A nanobody against a cyanobacterial DUF4332 protein

Our target was a DUF4332 domain-containing protein from Cyanobacteriota, possibly a single domain of it. The site combined an N-terminal loop with helices presenting phenylalanines among polar side chains. Every structure and binding change here was computed, and none was measured.

The target sequence: MTDDRPMTVEFLQPEEAAQVNAALLSSQEKFLVRVTIYGLRSLRQISEETGLKIEAITPDLVASWIQRDPSIHQQVEVDANFATFFSNLVVSSIQPLRQISEENNTAISELTVEQVIAWYERQAKRRVEQK

The starting nanobody: EVQLVESGGGVVQPGGSLRLSCAASGFILVIYLQYWYRQAAGIERELIASINDSGSTKYVDSVKGRFTISRDNSENTMYLQMNSLRAEDTGLYYCASYIVLPGDNGLLTLYWGQGTLVTVSS

The two are predicted to dock like this:
């Protein structure tokens, strides 16, 4: 018996996902944006739990947090390789978040989905124009 | 549409070897994580091996040292080399892959193959 229909993973809130879907970005860029927006929520909460600055959060802390996150567990069986994969992506989003924070004179913990998307759209446009 | 197609299953004696393939067809942007699962009759499907897009691998203890997962990104194909096969390795072997497609708004989607049967019997 196959119950193996394709299963799409959505770890963003509906309103966040709608904003990403409307963005002027490629599918791969939209995936990175989704991870970055997830990072806003997850890194903020990890920082509150641990007292660490967001910039100091490690992939191991993120992996542990992902295993407790209902928005992931409801859709995905989180095995060790998925946890390693996804946690590394979330930590990689800290660098974009830092740049967005500086450009908007806004702490990472206070960034909006709109500010994240606008930054990625600007990077995508700049990449096309620099050929 | 994406399709995962397993091949390489068959009947083999204990101690024998088989090489399974999982080929992804369709217009694919990127494959991130890939898995082999197996299911023996009357038992829940079991994850046995995984590989990510950087080539990092993980295995369950029952297959470590006997099975090797690998991938060829240029062919969008994943492999499972199974050596020193035992009767308890008999089952239906499925591949699964997390994929992002062009035009999918960046959604990560898990796709499954139909399975290939491995029978280890004397």
């Amino acid at each position: 018996m196959t119950d193996d229909r394709p299963m799409t993973v959505e770890f963003l809130q509906p309103e966040e996902a709608a904003q990403v879907n409307a963005a002027l970005l490629s599918s791969q860029e939209k995936f990175l944006v989704r991870v970055t927006i997830y990072g806003l929520r997850s890194l903020r909460q990890i920082s509150e739990e641990t007292g660490l600055k967001i910039e100091a959060i490690t992939p191991d802390l993120v992996a542990s947090w992902i295993q407790r996150d209902p928005s992931i567990h409801q859709q995905v069986e989180v095995d060790a390789n998925f946890a390693t994969f996804f946690s590394n992506l979330v930590v990689s989003s800290i660098q974009p978040l830092r740049q967005i924070s500086e450009e908007n004179n806004t702490a990472i913990s206070e960034l909006t989905v709109e500010q994240v998307i606008a930054w990625y759209e600007r990077q995508a446009k700049r990449r096309v124009e620099q050929k | 549409e994406v399709q995962l197609v397993e091949s390489g299953g068959g009947v083999v004696q204990p101690g024998g070897s088989l090489r399974l393939s999982c080929a992804a067809s369709g217009f694919i942007l990127v494959i991130y994580l890939q898995y082999w699962y197996r299911q023996a009759a009357g038992i829940e499907r079991e994850l046995i091996a995984s590989i990510n897009d950087s080539g990092s691998t993980k295995y369950v203890d029952s297959v470590k040292g006997r099975f090797t997962i690998s991938r060829d990104n240029s062919e969008n194909t994943m492999y499972l080399q199974m050596n020193s096969l035992r009767a308890e390795d008999t089952g239906l072997y499925y591949c699964a892959s997390y994929i992002v497609l062009p035009g999918d708004n960046g959604l990560l989607t898990l796709y499954w193959g139909q399975g290939t049967l491995v029978t280890v019997s004397s």

Numbering ran sequentially along each chain. At the start, the binder's CDR3 lay along target residues P6 to V9 and reached across to S27 and F31, while CDR1 and CDR2 met the target around N81. Each step made one or more swaps in the best design so far, the current lead.

1. We began with L33→T/N105→S/G106→W versus the starting design: the variant was predicted to bind far more weakly. In CDR1, L33 had rested against target N81, F82 and F85, while in CDR3, N105 had hydrogen-bonded to target K30 and R34, and G106 to S27. The variant could not be placed reliably, so its contacts were unknown.

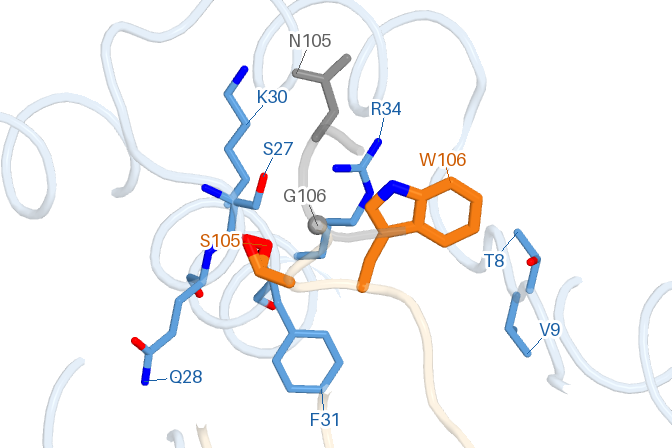
G106→W and N105→S near target S27, K30, F31 and R34, with old side chains gray, new ones orange and target residues blue. Throughout, dashed lines are the polar contacts of just the one model drawn; a bond that most other predictions lack is treated as absent in the text.

2. With G106→Q alone, the modelled interaction was greatly weakened. Glutamine leaned on target S27 in place of glycine's backbone hydrogen bond, and binder L101 and N105 lost their bonds to target S27 and K30, respectively. This stretch of CDR3 probably needed glycine's small size or backbone freedom.

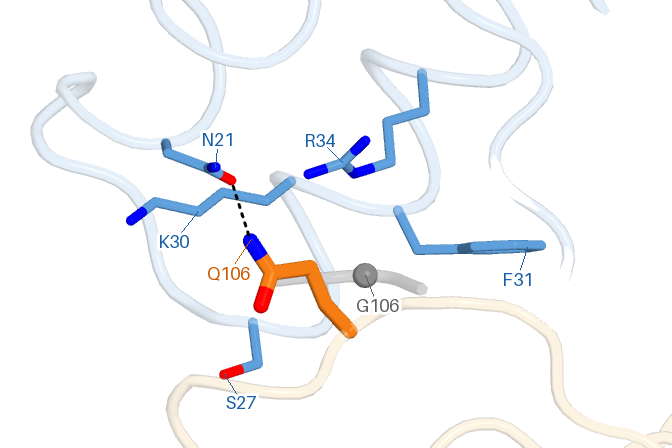
G106→Q beside target S27, K30, F31 and R34.

3. Once P102→E was in place, the binder was predicted to hold more tightly, and it became the current lead. Either residue only grazed target S27. The CDR3 backbone bonds to S27 shifted from L101 and G106 to G103, and framework R45 gained a hydrogen bond to target T2. Removing proline may have let the loop settle differently.

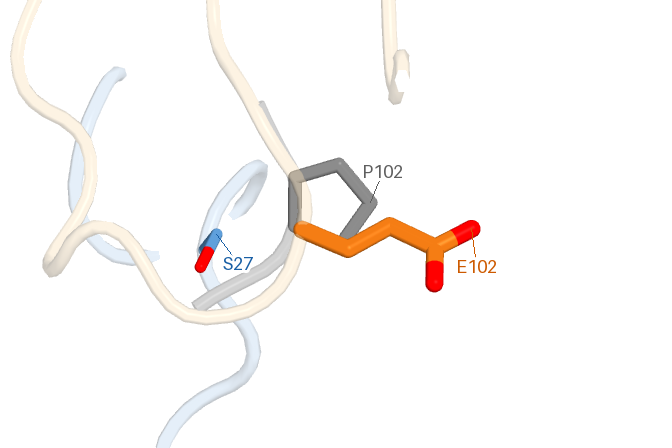
P102→E near target S27.

4. Next, L29→N/Y98→V/T109→L versus the current lead: predicted binding was far weaker. Asparagine gave up leucine's packing on target S27 and Q28, valine fell short of target V9 and F82, and leucine could not supply threonine's hydrogen bond to target T8. Any of these losses could have contributed.

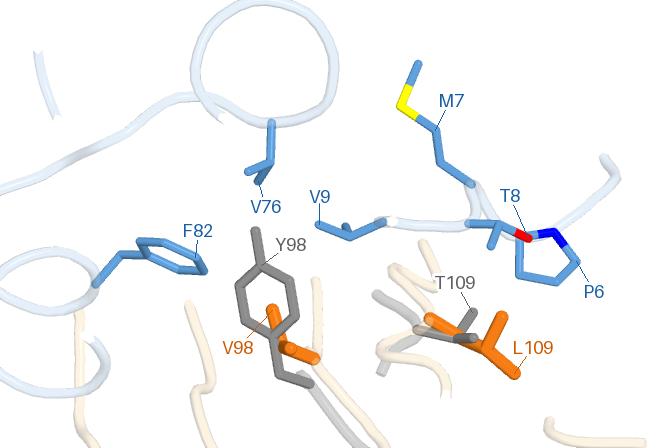
T109→L and Y98→V with target P6, T8, V9 and F82.

5. In the L33→H/Y35→F/G106→N variant, the computed interaction was much weakened, and no dependable structure emerged. The swaps put a polar ring at a hydrophobic contact, removed the hydroxyl from a tyrosine bonded to target D79, and replaced the CDR3 glycine. Their effects could not be separated.

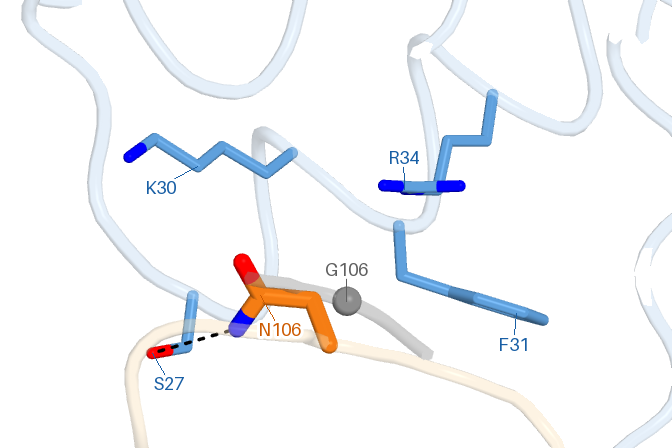
G106→N with target S27, K30, F31 and R34.

6. With V100→L/N105→D/L110→K installed in CDR3, the binder was expected to bind more tightly, and all three swaps were carried forward. The longer L100 reached target Q28 as well as F31, and D105 turned a hydrogen bond with target K30 into a salt bridge. K110 kept the backbone pairing with target M7. No single swap could claim the gain.

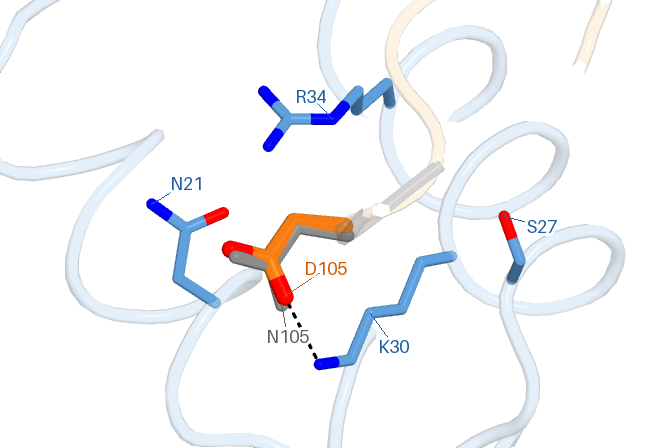
N105→D among target N21, S27, K30 and R34.

7. So, S56→Q/D105→N versus the current lead: the variant bound tighter in the prediction and took its place. In CDR2, Q56 kept serine's backbone bond to target N81, while position 105 returned to an ordinary hydrogen bond with target K30. The contacts did not explain the gain, but the salt bridge appeared dispensable.

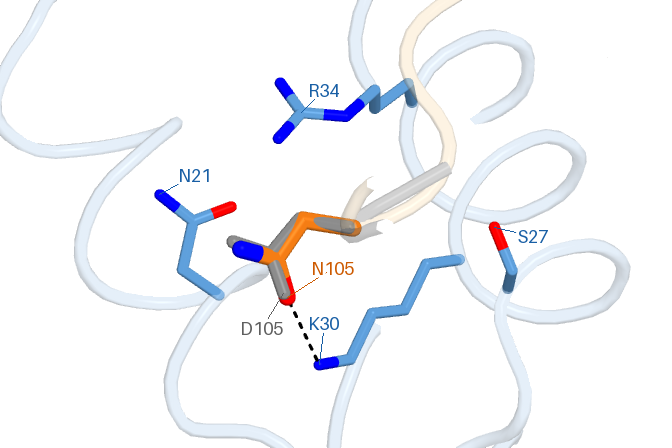
D105→N among target N21, S27, K30 and R34.

8. In the K58→Q/G106→L variant, the predicted interaction was sharply weakened. In CDR2, glutamine lay against target A80 and N81 just as lysine had. L106, however, lost the backbone bond to target S27, and binder L101 and N105 lost backbone bonds too. Given step 2, the glycine swap was the likelier cause.

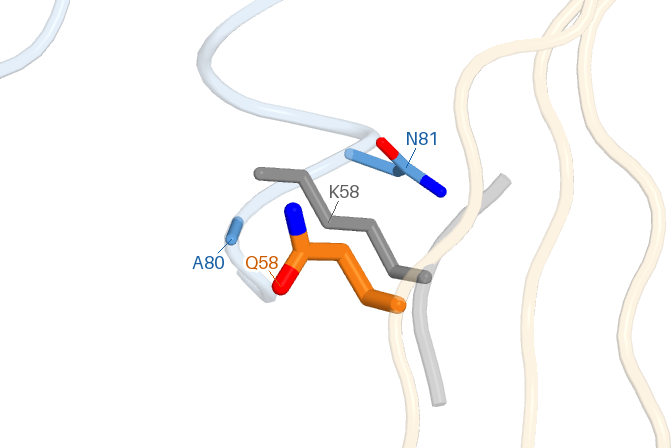
K58→Q beside target A80 and N81.

9. Once S50→R/N105→R/L108→Q was introduced, the modelled binder held far more loosely, with no trustworthy placement. Bulky arginines replaced compact hydrogen-bond partners of target N81 and K30, and polar glutamine replaced a leucine lying against target F31. Crowding and lost hydrophobic contact were both plausible.

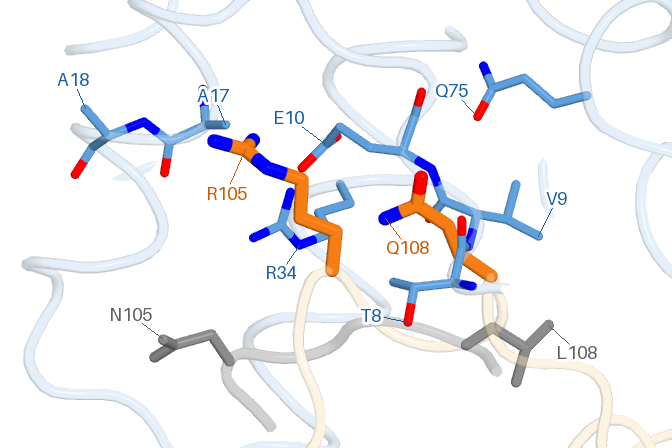
L108→Q and N105→R, laid onto the earlier design's pose, near target T8, V9, E10 and R34.

10. Then T109→V versus the current lead: the variant was predicted to bind more weakly. Valine is about threonine's size but has no hydroxyl. It kept contact with target P6 while losing the hydrogen bond to T8 and the packing on M7 and T8, suggesting that the hydroxyl helped seat CDR3 along this loop.

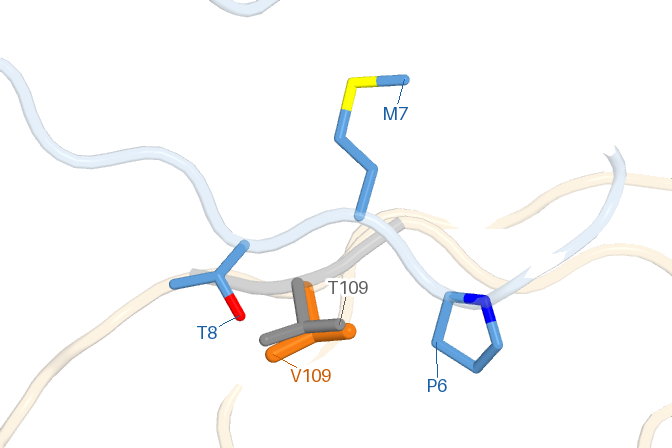
T109→V alongside target P6, M7 and T8.

11. In the L29→D/L100→V/K110→L variant, the computed interaction was roughly preserved, and the current lead stayed. D29 added a hydrogen bond to the backbone of target Q28, V100 still touched target F31, and L110 retained the backbone pairing with target M7. These positions seemed tolerant, although opposing effects might have cancelled.

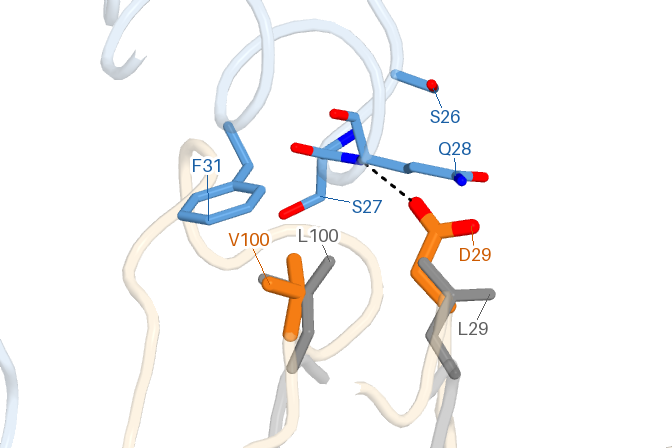
L100→V and L29→D near target S27, Q28 and F31.

12. Once Y98→H was made in CDR3, the binder was expected to hold more loosely. Histidine still met target F82 and added a hydrogen bond to target Q75, but binder L33, L47 and N52 lost contacts around target D79 and N81. The new bond apparently could not make up for a smaller, more polar ring.

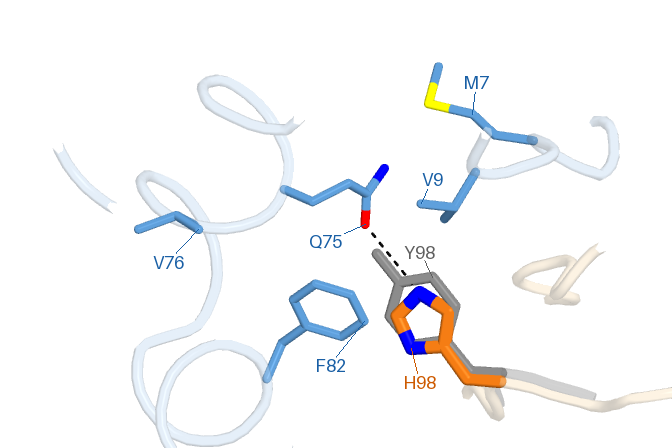
Y98→H with target V9, Q75, V76 and F82.

13. Now L101→I versus the current lead: predicted binding was about the same, and the swap was not kept. Binder positions 101 and 106 lost their backbone bonds to target S27 while G103 gained one. The target serine seemed able to trade partners within CDR3.

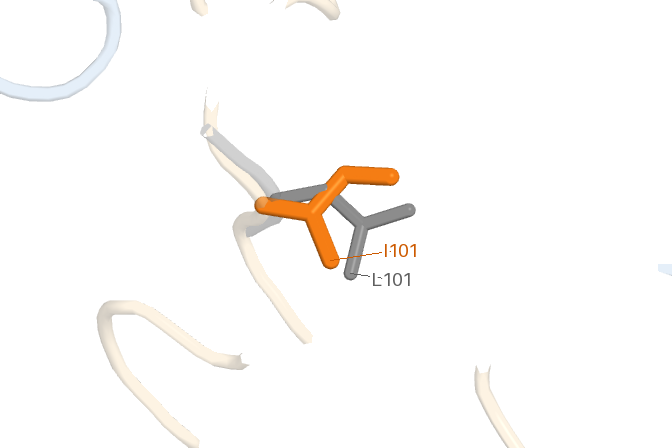
L101→I, with no target residue close enough to be drawn.

14. In the Y35→K/G103→E/L108→V variant, the modelled interaction was severely weakened. Lysine replaced tyrosine's hydrogen bond and packing at target D79 with a salt bridge, E103 made no lasting contact, and V108 kept leucine's partners. Binder L33, N52 and Q56 lost contacts with target N81, which may have outweighed the new charge pair.

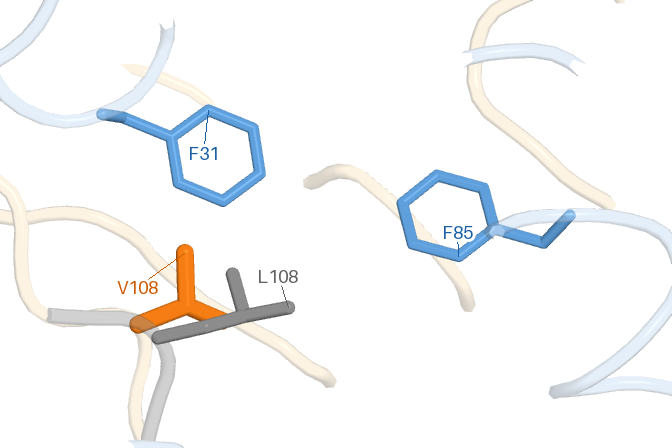
L108→V near target F31 and F85.

15. With L33→I/K58→S/Y98→S in place, the binder was predicted to hold far more loosely. Isoleucine kept only target F82 of leucine's three partners, S58 merely brushed the target, and S98 no longer reached F82. Binder Y32 also came away from target F31 and F85, so poorer coverage of the phenylalanines was a likely cause.

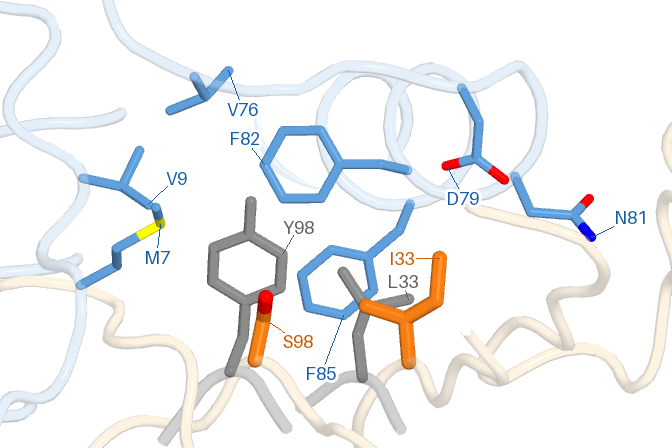
L33→I and Y98→S with target V9, N81, F82 and F85.

16. So, Y35→N/T57→N/T109→L versus the current lead: computed binding was weaker. The short N35 scarcely reached target D79, though binder Y37 picked up a hydrogen bond there. Position 57 had little contact to lose, and L109 again lacked the bond to target T8. That pointed toward positions 35 and 109 without separating them.

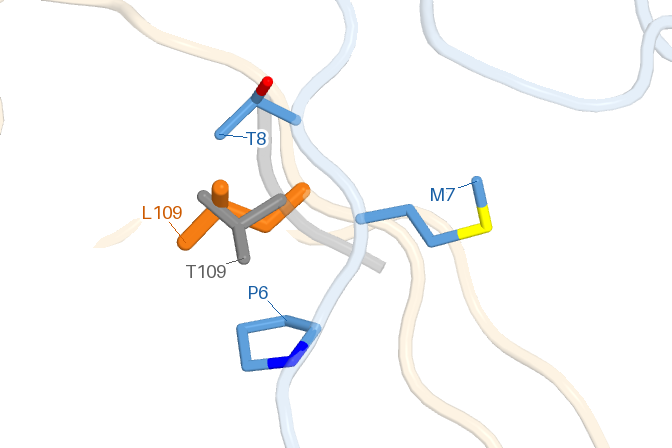
T109→L alongside target P6, M7 and T8.

17. In the L33→G variant, the predicted interaction was greatly weakened. Removing the side chain erased its packing on target N81, F82 and F85, and binder Y35 and S50 lost their hydrogen bonds to target D79 and N81. The leucine probably both covered the aromatic patch and steadied its polar neighbours.

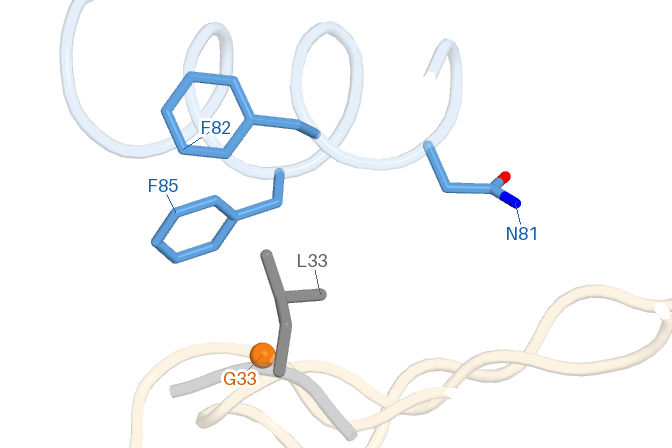
L33→G facing target N81, F82 and F85.

The best design overall came from step 7 and was predicted to bind far more tightly than the start. It carried S56→Q/V100→L/P102→E/L110→K, with position 105 back at asparagine.

Its sequence: EVQLVESGGGVVQPGGSLRLSCAASGFILVIYLQYWYRQAAGIERELIASINDSGQTKYVDSVKGRFTISRDNSENTMYLQMNSLRAEDTGLYYCASYILLEGDNGLLTKYWGQGTLVTVSS

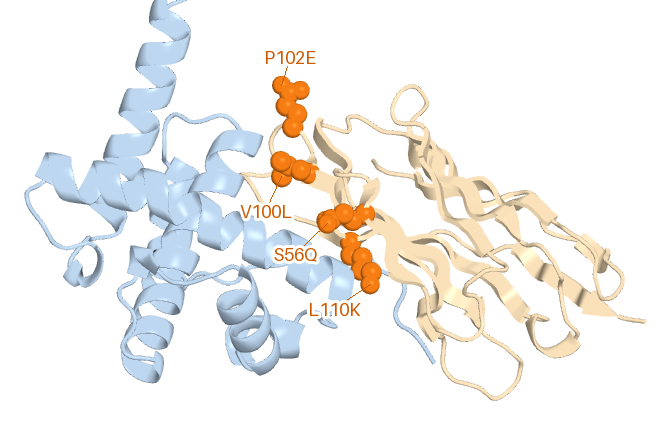
The final complex, with the target pale blue, the binder pale orange and side chains that differ from the start as orange spheres.

What did this target want from a binder? The predictions favored hydrophobic cover for target F31, F82 and F85, most clearly from leucine at binder position 33 and tyrosine at 98, with binder Y32, L100 and L108 also touching those rings. They favored glycine at 106 and threonine at 109, whose hydroxyl bonded to target T8 while the backbone of binder residues 108 and 110 paired with the same loop. Binder Y35, S50 and N105 supplied hydrogen bonds to target D79, N81 and K30, though they were only ever changed alongside other residues.

Glutamate was favored over proline at binder position 102, and positions 29, 100, 101 and 110 appeared to leave room for variation. The predictions argued against adding a side chain at 106, shrinking 33 or 98, or dropping the hydroxyl at 109. They also gave little reason to pursue a new hydrogen bond or salt bridge at the cost of the contacts around it.